Biochemist: The target is an aminotransferase class I/classII large domain-containing protein from the TACK group.

Target sequence: MVGACIAALKQVQRQPGLVKKLWANTSYFKKGLQQLGFDTGQSQTPITPIMVGDSRLARKLADGMFDLKVFVLPIVYPMVAKDRARIRTIVTSAHSKRDLDFALDAFDKAGKKLGVV

Starting minibinder: VREKKKKKKKKKIIELITTLKELISEVKILTIQIKIIKRRIRKIKKKRNPNKKKLKRLIRMLRIAKTLKIIYEIIIKILAKELKKLVV

Predicted complex (target, then binder):
């Protein structure tokens, strides 16, 4: 998923409407996370944070996402304060609705298992 | 109409600058994370009985971090070009 994204993103980079599709995918994914109960912070960028707070919980959520074949990275202490941990997500114009729905389903399952949602 | 259009263009420029600043900050964080992960991998490889499970996990994290950095850098280039169009 992540490796193929680089090639697809470079190809899409030359197409008209790239920026518009990037924002549309960002809005869709962010809205989906919010509907599942996740705190997406204040970001308006394609980088959608998932605010977790606890560094240990953020690591566990990232591990759960990995098990579900969605590869995300936690940002935890010492990068941020111990109580400001988050999951770093990113949406590109190369993502399909199917890709976004797959990720949202994985977040739902992992988040509920850990009590984040 | 003309005043409203100019104000809307200024708002879009500010939003792009803010987004670019955030993306650049995230690339800096990824660069530090990559360095930390590389150092941890080196330390584990020096051990007499390295923990294979932890090593495999760290190598996987390194690949993800490098890939995300490339993706963020591409998006920065795309948005920087968009900003140039608006200010020229």
């Amino acid at each position: 998923m992540v490796g193929a994204c680089i090639a697809a993103l470079k190809q899409v980079q030359r197409q008209p409407g790239l920026v518009k599709k990037l924002w549309a995918n960002t809005s869709y994914f962010k809205k989906g996370l919010q509907q599942l109960g996740f705190d997406t912070g204040q970001s308006q960028t394609p980088i959608t944070p998932i605010m977790v707070g606890d560094s240990r919980l953020a690591r566990k959520l990232a591990d759960g996402m990995f098990d579900l074949k969605v590869f995300v990275l936690p940002i935890v202490y010492p990068m941020v304060a111990k109580d400001r941990a988050r999951i770093r997500t990113i949406v590109t114009s190369a993502h399909s609705k199917r890709d976004l729905d797959f990720a949202l389903d994985a977040f739902d399952k992992a988040g509920k298992k850990l009590g984040v949602v | 109409v003309r005043e409203k259009k100019k104000k809307k263009k200024k708002k879009k420029i500010i939003e792009l600058i803010t987004t670019l600043k955030e993306l650049i900050s995230e690339v800096k964080i990824l660069t530090i994370q990559i360095k930390i992960i590389k150092r941890r991998i080196r330390k584990i490889k020096k051990k007499r009985n390295p923990n294979k499970k932890k090593l495999k996990r760290l190598i996987r994290m390194l690949r993800i971090a490098k890939t995300l950095k490339i993706i963020y850098e591409i998006i920065i280039k795309i948005l920087a070009k968009e900003l140039k169009k608006l200010v020229v």

Structural biologist: Every structure and outcome here is a computed prediction, without experimental confirmation.

Biochemist: The first design makes binder edits I29Y, Q33W, T67N and I75W. The start has no reliable pose, so the old contacts are unknown. Does this variant bind more tightly?

Structural biologist: Yes, it is predicted to, and it becomes the parent. On helix 1, Y29 meets target I75, M79 and R88, and W33 meets target L73 and P74. On helix 2, N67 touches target I6, while W75 nestles among target L9, L18, L22, T92 and S93. The aromatic rings plausibly cover hydrophobic surface, though no single edit can take the credit.

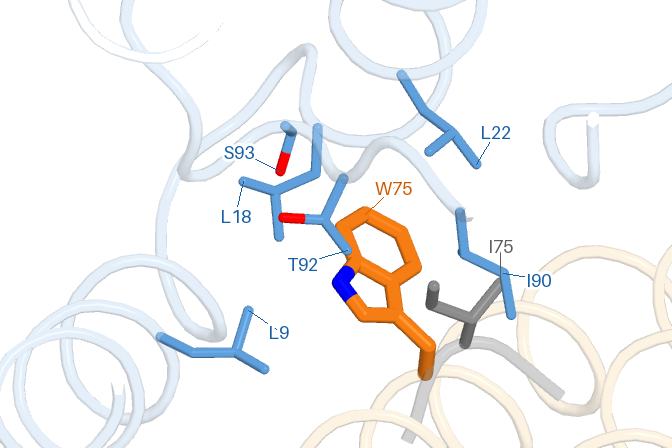
Binder I75W, old side chain gray and new orange, with target residues including L9, L18 and L22 in blue. Each close-up shows one of several predicted models, with close polar atoms joined by dashes; the text goes by what most predictions agree on, which may be fewer bonds.

Biochemist: Binder E26 lies against target I90 and forms a salt bridge with target R88. Is E26N an upgrade?

Structural biologist: Yes, a predicted upgrade, and it is kept. N26 hydrogen-bonds to target R88 and rests on target I47, while binder Y29 gains target L73 and helix 2 sheds some contacts. A neutral amide may suit this partly greasy spot better.

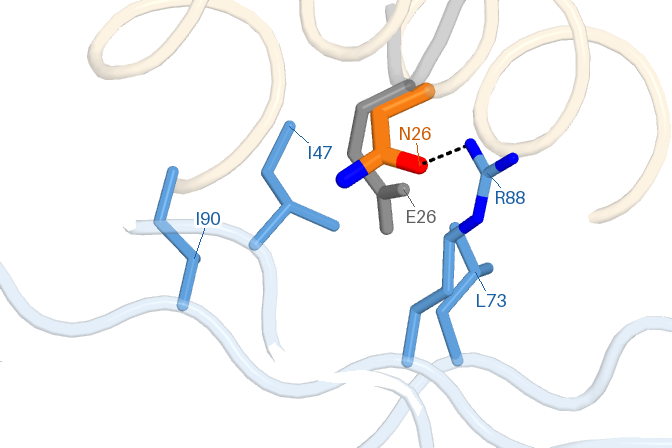
Binder E26N beside target I47, L73, R88 and I90.

Biochemist: Binder E15 touches target W23, L30 target F71 and L73, I64 target F66 and F71, and I74 target L9. True or false: E15Q, L30M, I64V and I74Q together change binding very little.

Structural biologist: False; predicted binding improves, and all four carry forward. Q15 and M30 keep their partners, V64 retains only target F71, and Q74 just grazes target L9. Binder W75 regains target T92, but the contacts don't really explain the gain.

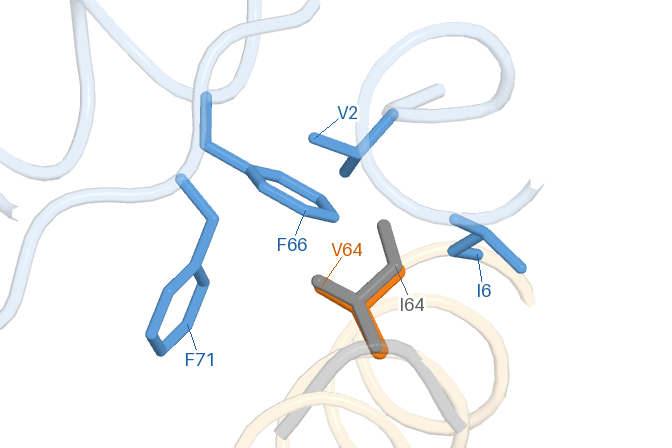
Binder I64V near target F66 and F71.

Biochemist: Binder K6 has no lasting contact, S25 hydrogen-bonds to target R88, M61 sits on target F66 and F71, and I71 on target L9. Does the K6E, S25R, M61F, I71L variant bind more tightly than the parent?

Structural biologist: No; modelled binding is weaker, so the parent stays. E6 remains free, F61 keeps the same partners and L71 adds target T92. R25 puts a positive charge beside target R88, which loses contact with binder Y29. Repulsion is a plausible cause, though it isn't isolated.

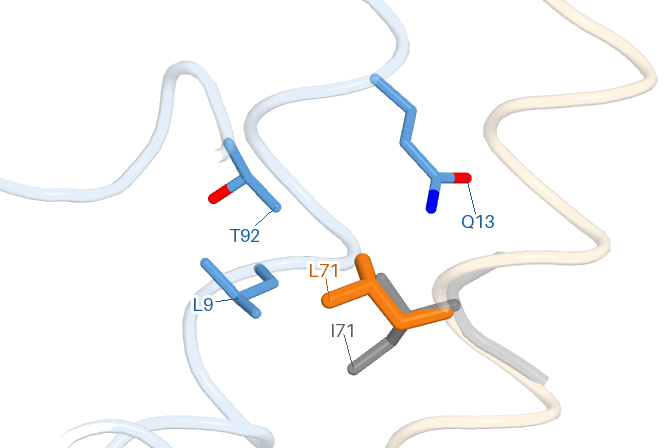
Binder I71L with target L9, Q13 and T92.

Biochemist: Binder V64, Y72 and E82 touch target F71, I90 and V19 respectively, and R40 has no regular partner. Is R40L with V64N, Y72F and E82R an upgrade?

Structural biologist: No, a large predicted downgrade, and it is dropped. No dependable pose remains to inspect. A polar asparagine beside target F71 could be costly, but so could the charge reversal at binder position 82.

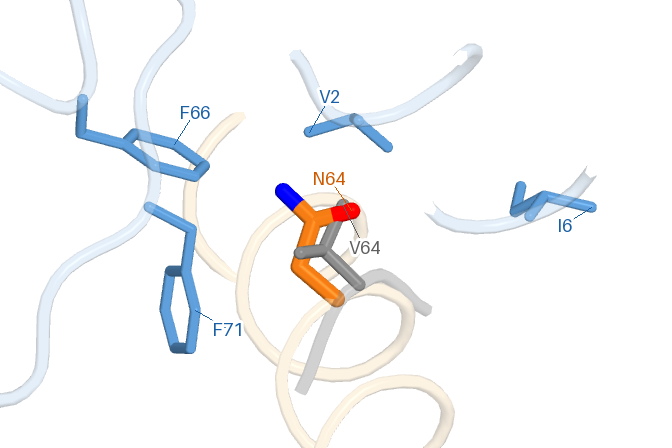
Binder V64N with target V2, I6, F66 and F71.

Biochemist: Binder N26 engages target I47 and R88, and Y72 leans on target I90. True or false: N26S with Y72R changes binding very little.

Structural biologist: False; computed binding deteriorates, and the parent stands. S26 loses the hydrogen bond and only brushes its neighbours, while R72 still reaches target I90. Either the lost bond or the added positive charge near target R88 could be responsible.

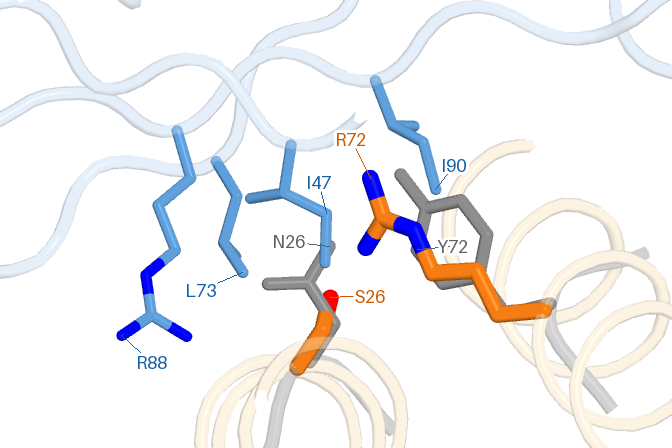
Binder N26S and Y72R around target I47, R88 and I90.

Biochemist: Binder I71 rests on target L9, which Q74 only skims. Does the I71L, Q74S variant bind more tightly?

Structural biologist: No, predicted binding is essentially unchanged, and neither edit is kept. L71 adds target T92, and S74 still skims target L9. This edge seems tolerant of modest swaps.

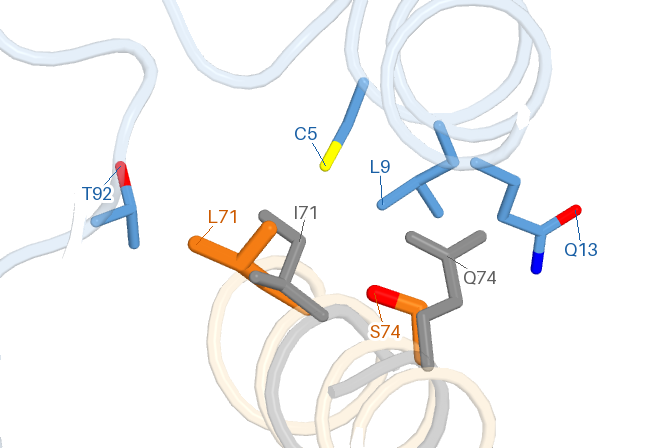
Binder I71L and Q74S near target L9, Q13 and T92.

Biochemist: Binder L68 lies against target F71. Is L68D an upgrade?

Structural biologist: No, more of a sidegrade in the prediction, so the parent stays. D68 hardly reaches target V2 and F71. Binder W33 gains target F71 but loses its hydrogen bond to the target P74 backbone, and binder Q74 settles onto target L9. Gains and losses may cancel.

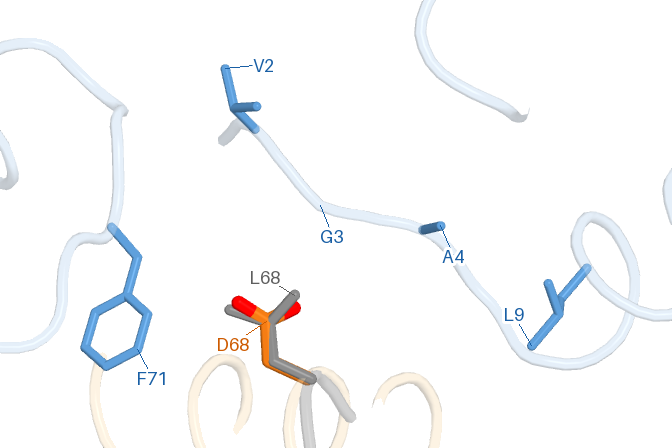
Binder L68D with target V2, L9 and F71.

Biochemist: Binder M30 covers target F71 and L73, and L68 also touches that F71. True or false: M30D with L68D changes binding very little.

Structural biologist: False; predicted binding improves, giving a new parent. Both aspartates form salt bridges with target R88, which lets go of binder S25 and Y29. Binder T19, E22 and M61 gain target W23, I47 and P74 respectively. Since L68D alone is neutral, adding M30D makes the difference, possibly by letting both carboxylates close around the arginine.

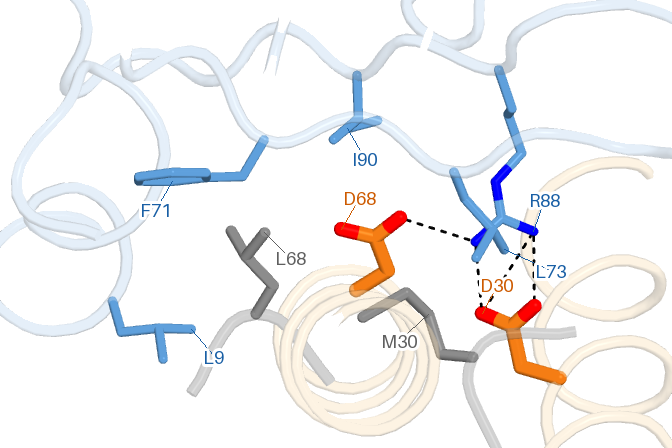
Binder M30D and L68D with target F71, L73 and R88.

Biochemist: Binder R60 lies along target F66, and M61 against target L73 and P74. Does the R60T, M61F variant bind more tightly?

Structural biologist: No; computed binding is far weaker, and both are discarded. T60 touches target F66 and F71, and F61 target F66 and L73. Binder V64, A65 and I78 lose target F71, L73 and V12 respectively. The rigid ring may displace helix 2: both designs containing M61F fare worse, though neither isolates it.

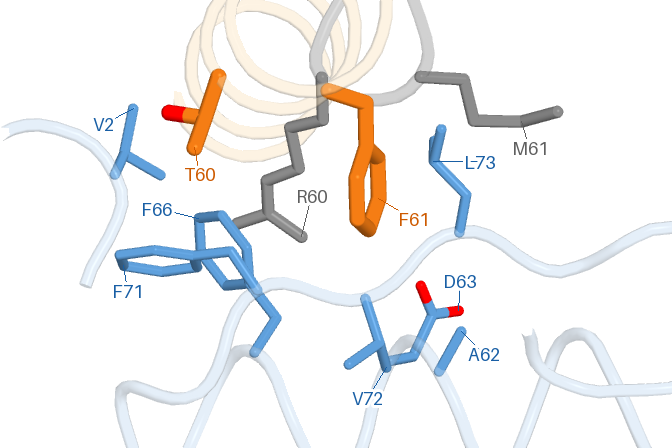
Binder R60T and M61F facing target F66, F71 and L73.

Biochemist: Binder D30 pairs with target R88. Is D30S an upgrade?

Structural biologist: No, a predicted downgrade, so D30 stays. Serine finds no stable partner, and binder D68 loses its salt bridge to target R88 too. That suggests D30 supports the whole charged cluster.

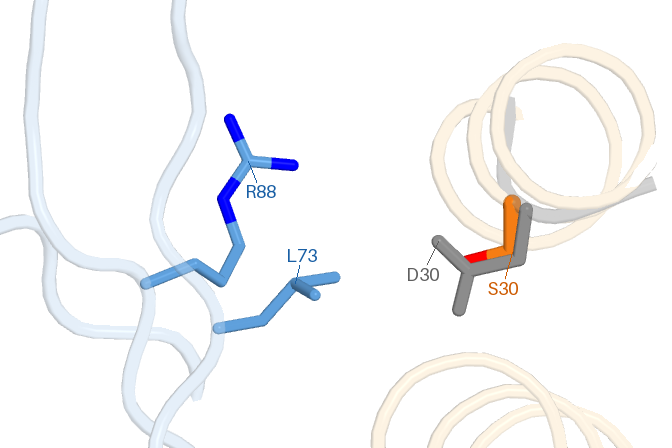
Binder D30S beside target L73 and R88.

Biochemist: Binder T19 contacts target W23, T45 and P46. Binder Y72 contacts target I47, I90 and R88, hydrogen-bonding to the last. True or false: T19A with Y72F changes binding very little.

Structural biologist: True, as modelled, and the parent is retained. A19 merely grazes target T45, and F72 keeps the packing without the hydrogen bond. The pose shifts, and new hydrogen bonds from binder E22 to target S43 and binder W33 to the target P74 backbone may compensate.

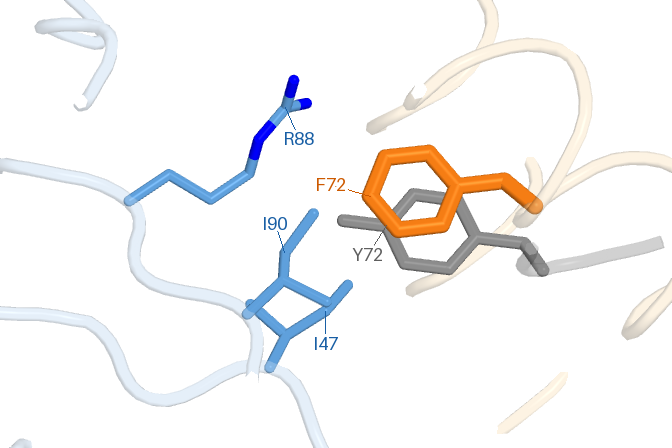
Binder Y72F against target I47, R88 and I90.

Biochemist: Binder N26 engages target I47 and R88, while R57 pairs with target D63 beside the like-charged target R59. Binder R63 is free, and Q74 brushes target V12. Does the N26D, R57K, R63Q, Q74L variant bind more tightly?

Structural biologist: No; predicted binding is far weaker, and none is kept. Without a credible pose, the cause is uncertain. D26 might crowd too much negative charge beside binder D30 and D68.

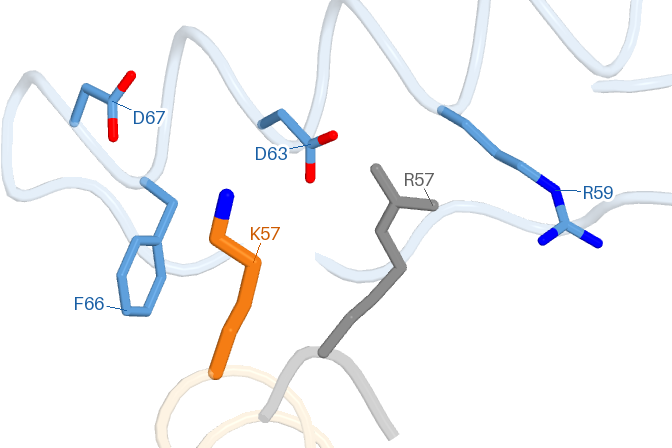
Binder R57K with target R59, D63, F66 and D67.

Biochemist: Binder R2 has no consistent contact, and T19 meets target W23, T45 and P46. Is R2L with T19A an upgrade?

Structural biologist: No, a computed downgrade, so the parent holds. A19 keeps only target W23, and binder W75 and I78 lose target V12. Reduced packing may matter, but T19A is tolerated alongside Y72F, so alanine alone can't be blamed.

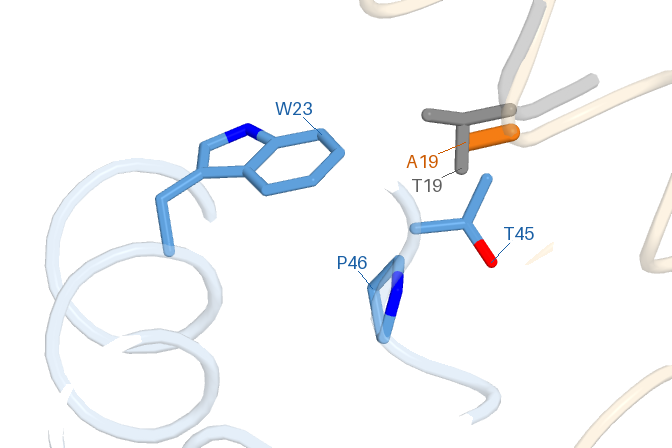
Binder T19A near target W23, T45 and P46.

Biochemist: P50 sits in the binder's loop, off the interface. True or false: P50I changes binding very little.

Structural biologist: True, by prediction, and it isn't adopted. I50 also makes no lasting contact, which probably explains the indifference.

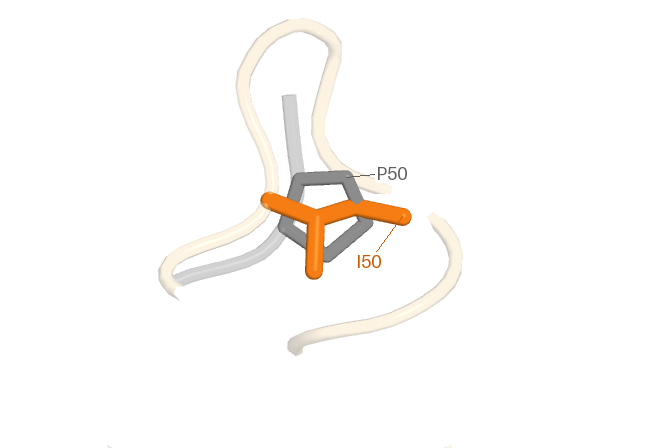
Binder P50I, with no target residue near enough to draw.

Biochemist: Binder Y72 has its hydrogen bond to target R88 and lies on target I47 and I90, while E82 just reaches target V19. Does the Y72F, E82A variant bind more tightly?

Structural biologist: No, modelled binding is essentially unchanged, and the parent stays. F72 keeps the packing, and A82 is free. Again the pose shifts and binder E22 and W33 gain hydrogen bonds, perhaps offsetting the missing hydroxyl and lost contacts with target W23 and P46.

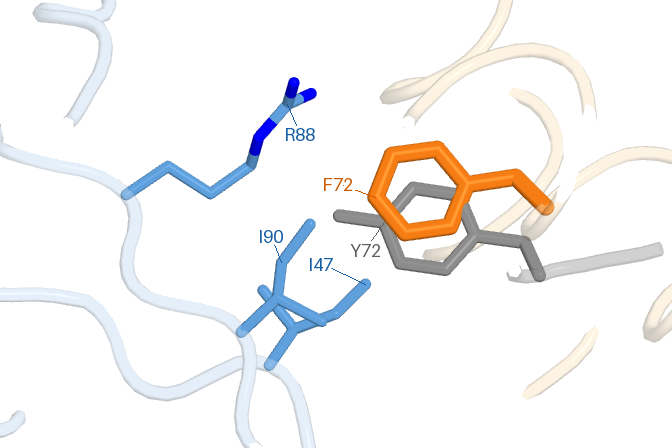
Binder Y72F among target I47, R88 and I90.

Biochemist: Binder Q15 rests on target W23, and Y29 on target I75 and M79. Is Q15K with Y29F an upgrade?

Structural biologist: Yes, a predicted upgrade, and both are kept. The partners are unchanged, so contacts don't explain it. Phenylalanine may better suit that hydrophobic patch, or lysine may favor the tryptophan's ring.

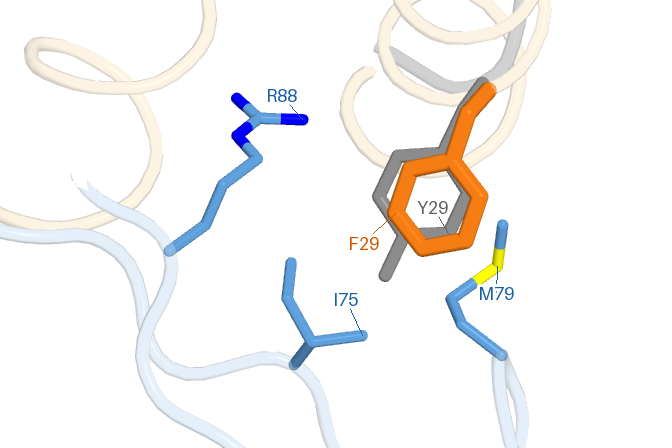
Binder Y29F with target I75, M79 and R88.

Biochemist: Which design is best overall?

Structural biologist: That last one, with a confidently modelled interface and far better predicted binding than the start. It carries E15K, E26N, I29F, L30D, Q33W, I64V, T67N, L68D, I74Q and I75W.

Its sequence: VREKKKKKKKKKIIKLITTLKELISNVKFDTIWIKIIKRRIRKIKKKRNPNKKKLKRLIRMLRVAKNDKIIYEQWIKILAKELKKLVV

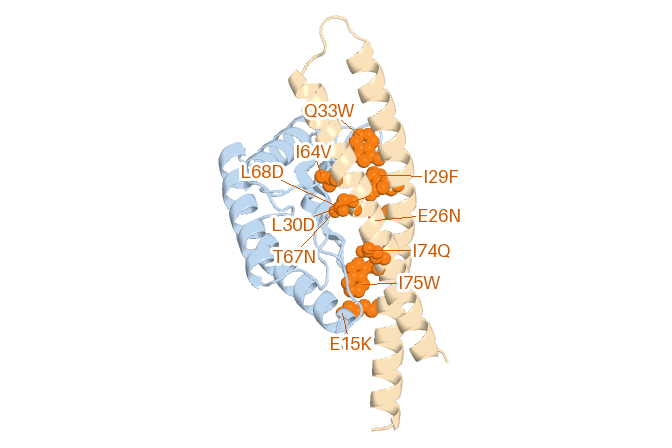
The final complex, target pale blue and binder pale orange, with side chains that differ from the start as orange spheres.

Biochemist: What does this target want from a binder?

Structural biologist: The predictions favor surrounding target R88 with aspartates at binder positions 30 and 68, a neutral amide at 26 and an aromatic ring at 72, whose hydroxyl appears dispensable. Around that polar centre they favor hydrophobic cover: binder F29 and W33 over target L73, I75 and M79, binder M61 and V64 along target F71 to P74, and binder W75 against target V12, L18 and L22. Binder K15 and T19 cover target W23.

They disfavor replacing binder D30 with serine. Less certainly, because those edits come in groups, they disfavor arginine at binder positions 25 or 72, serine or aspartate at 26, phenylalanine at 61 and asparagine at 64.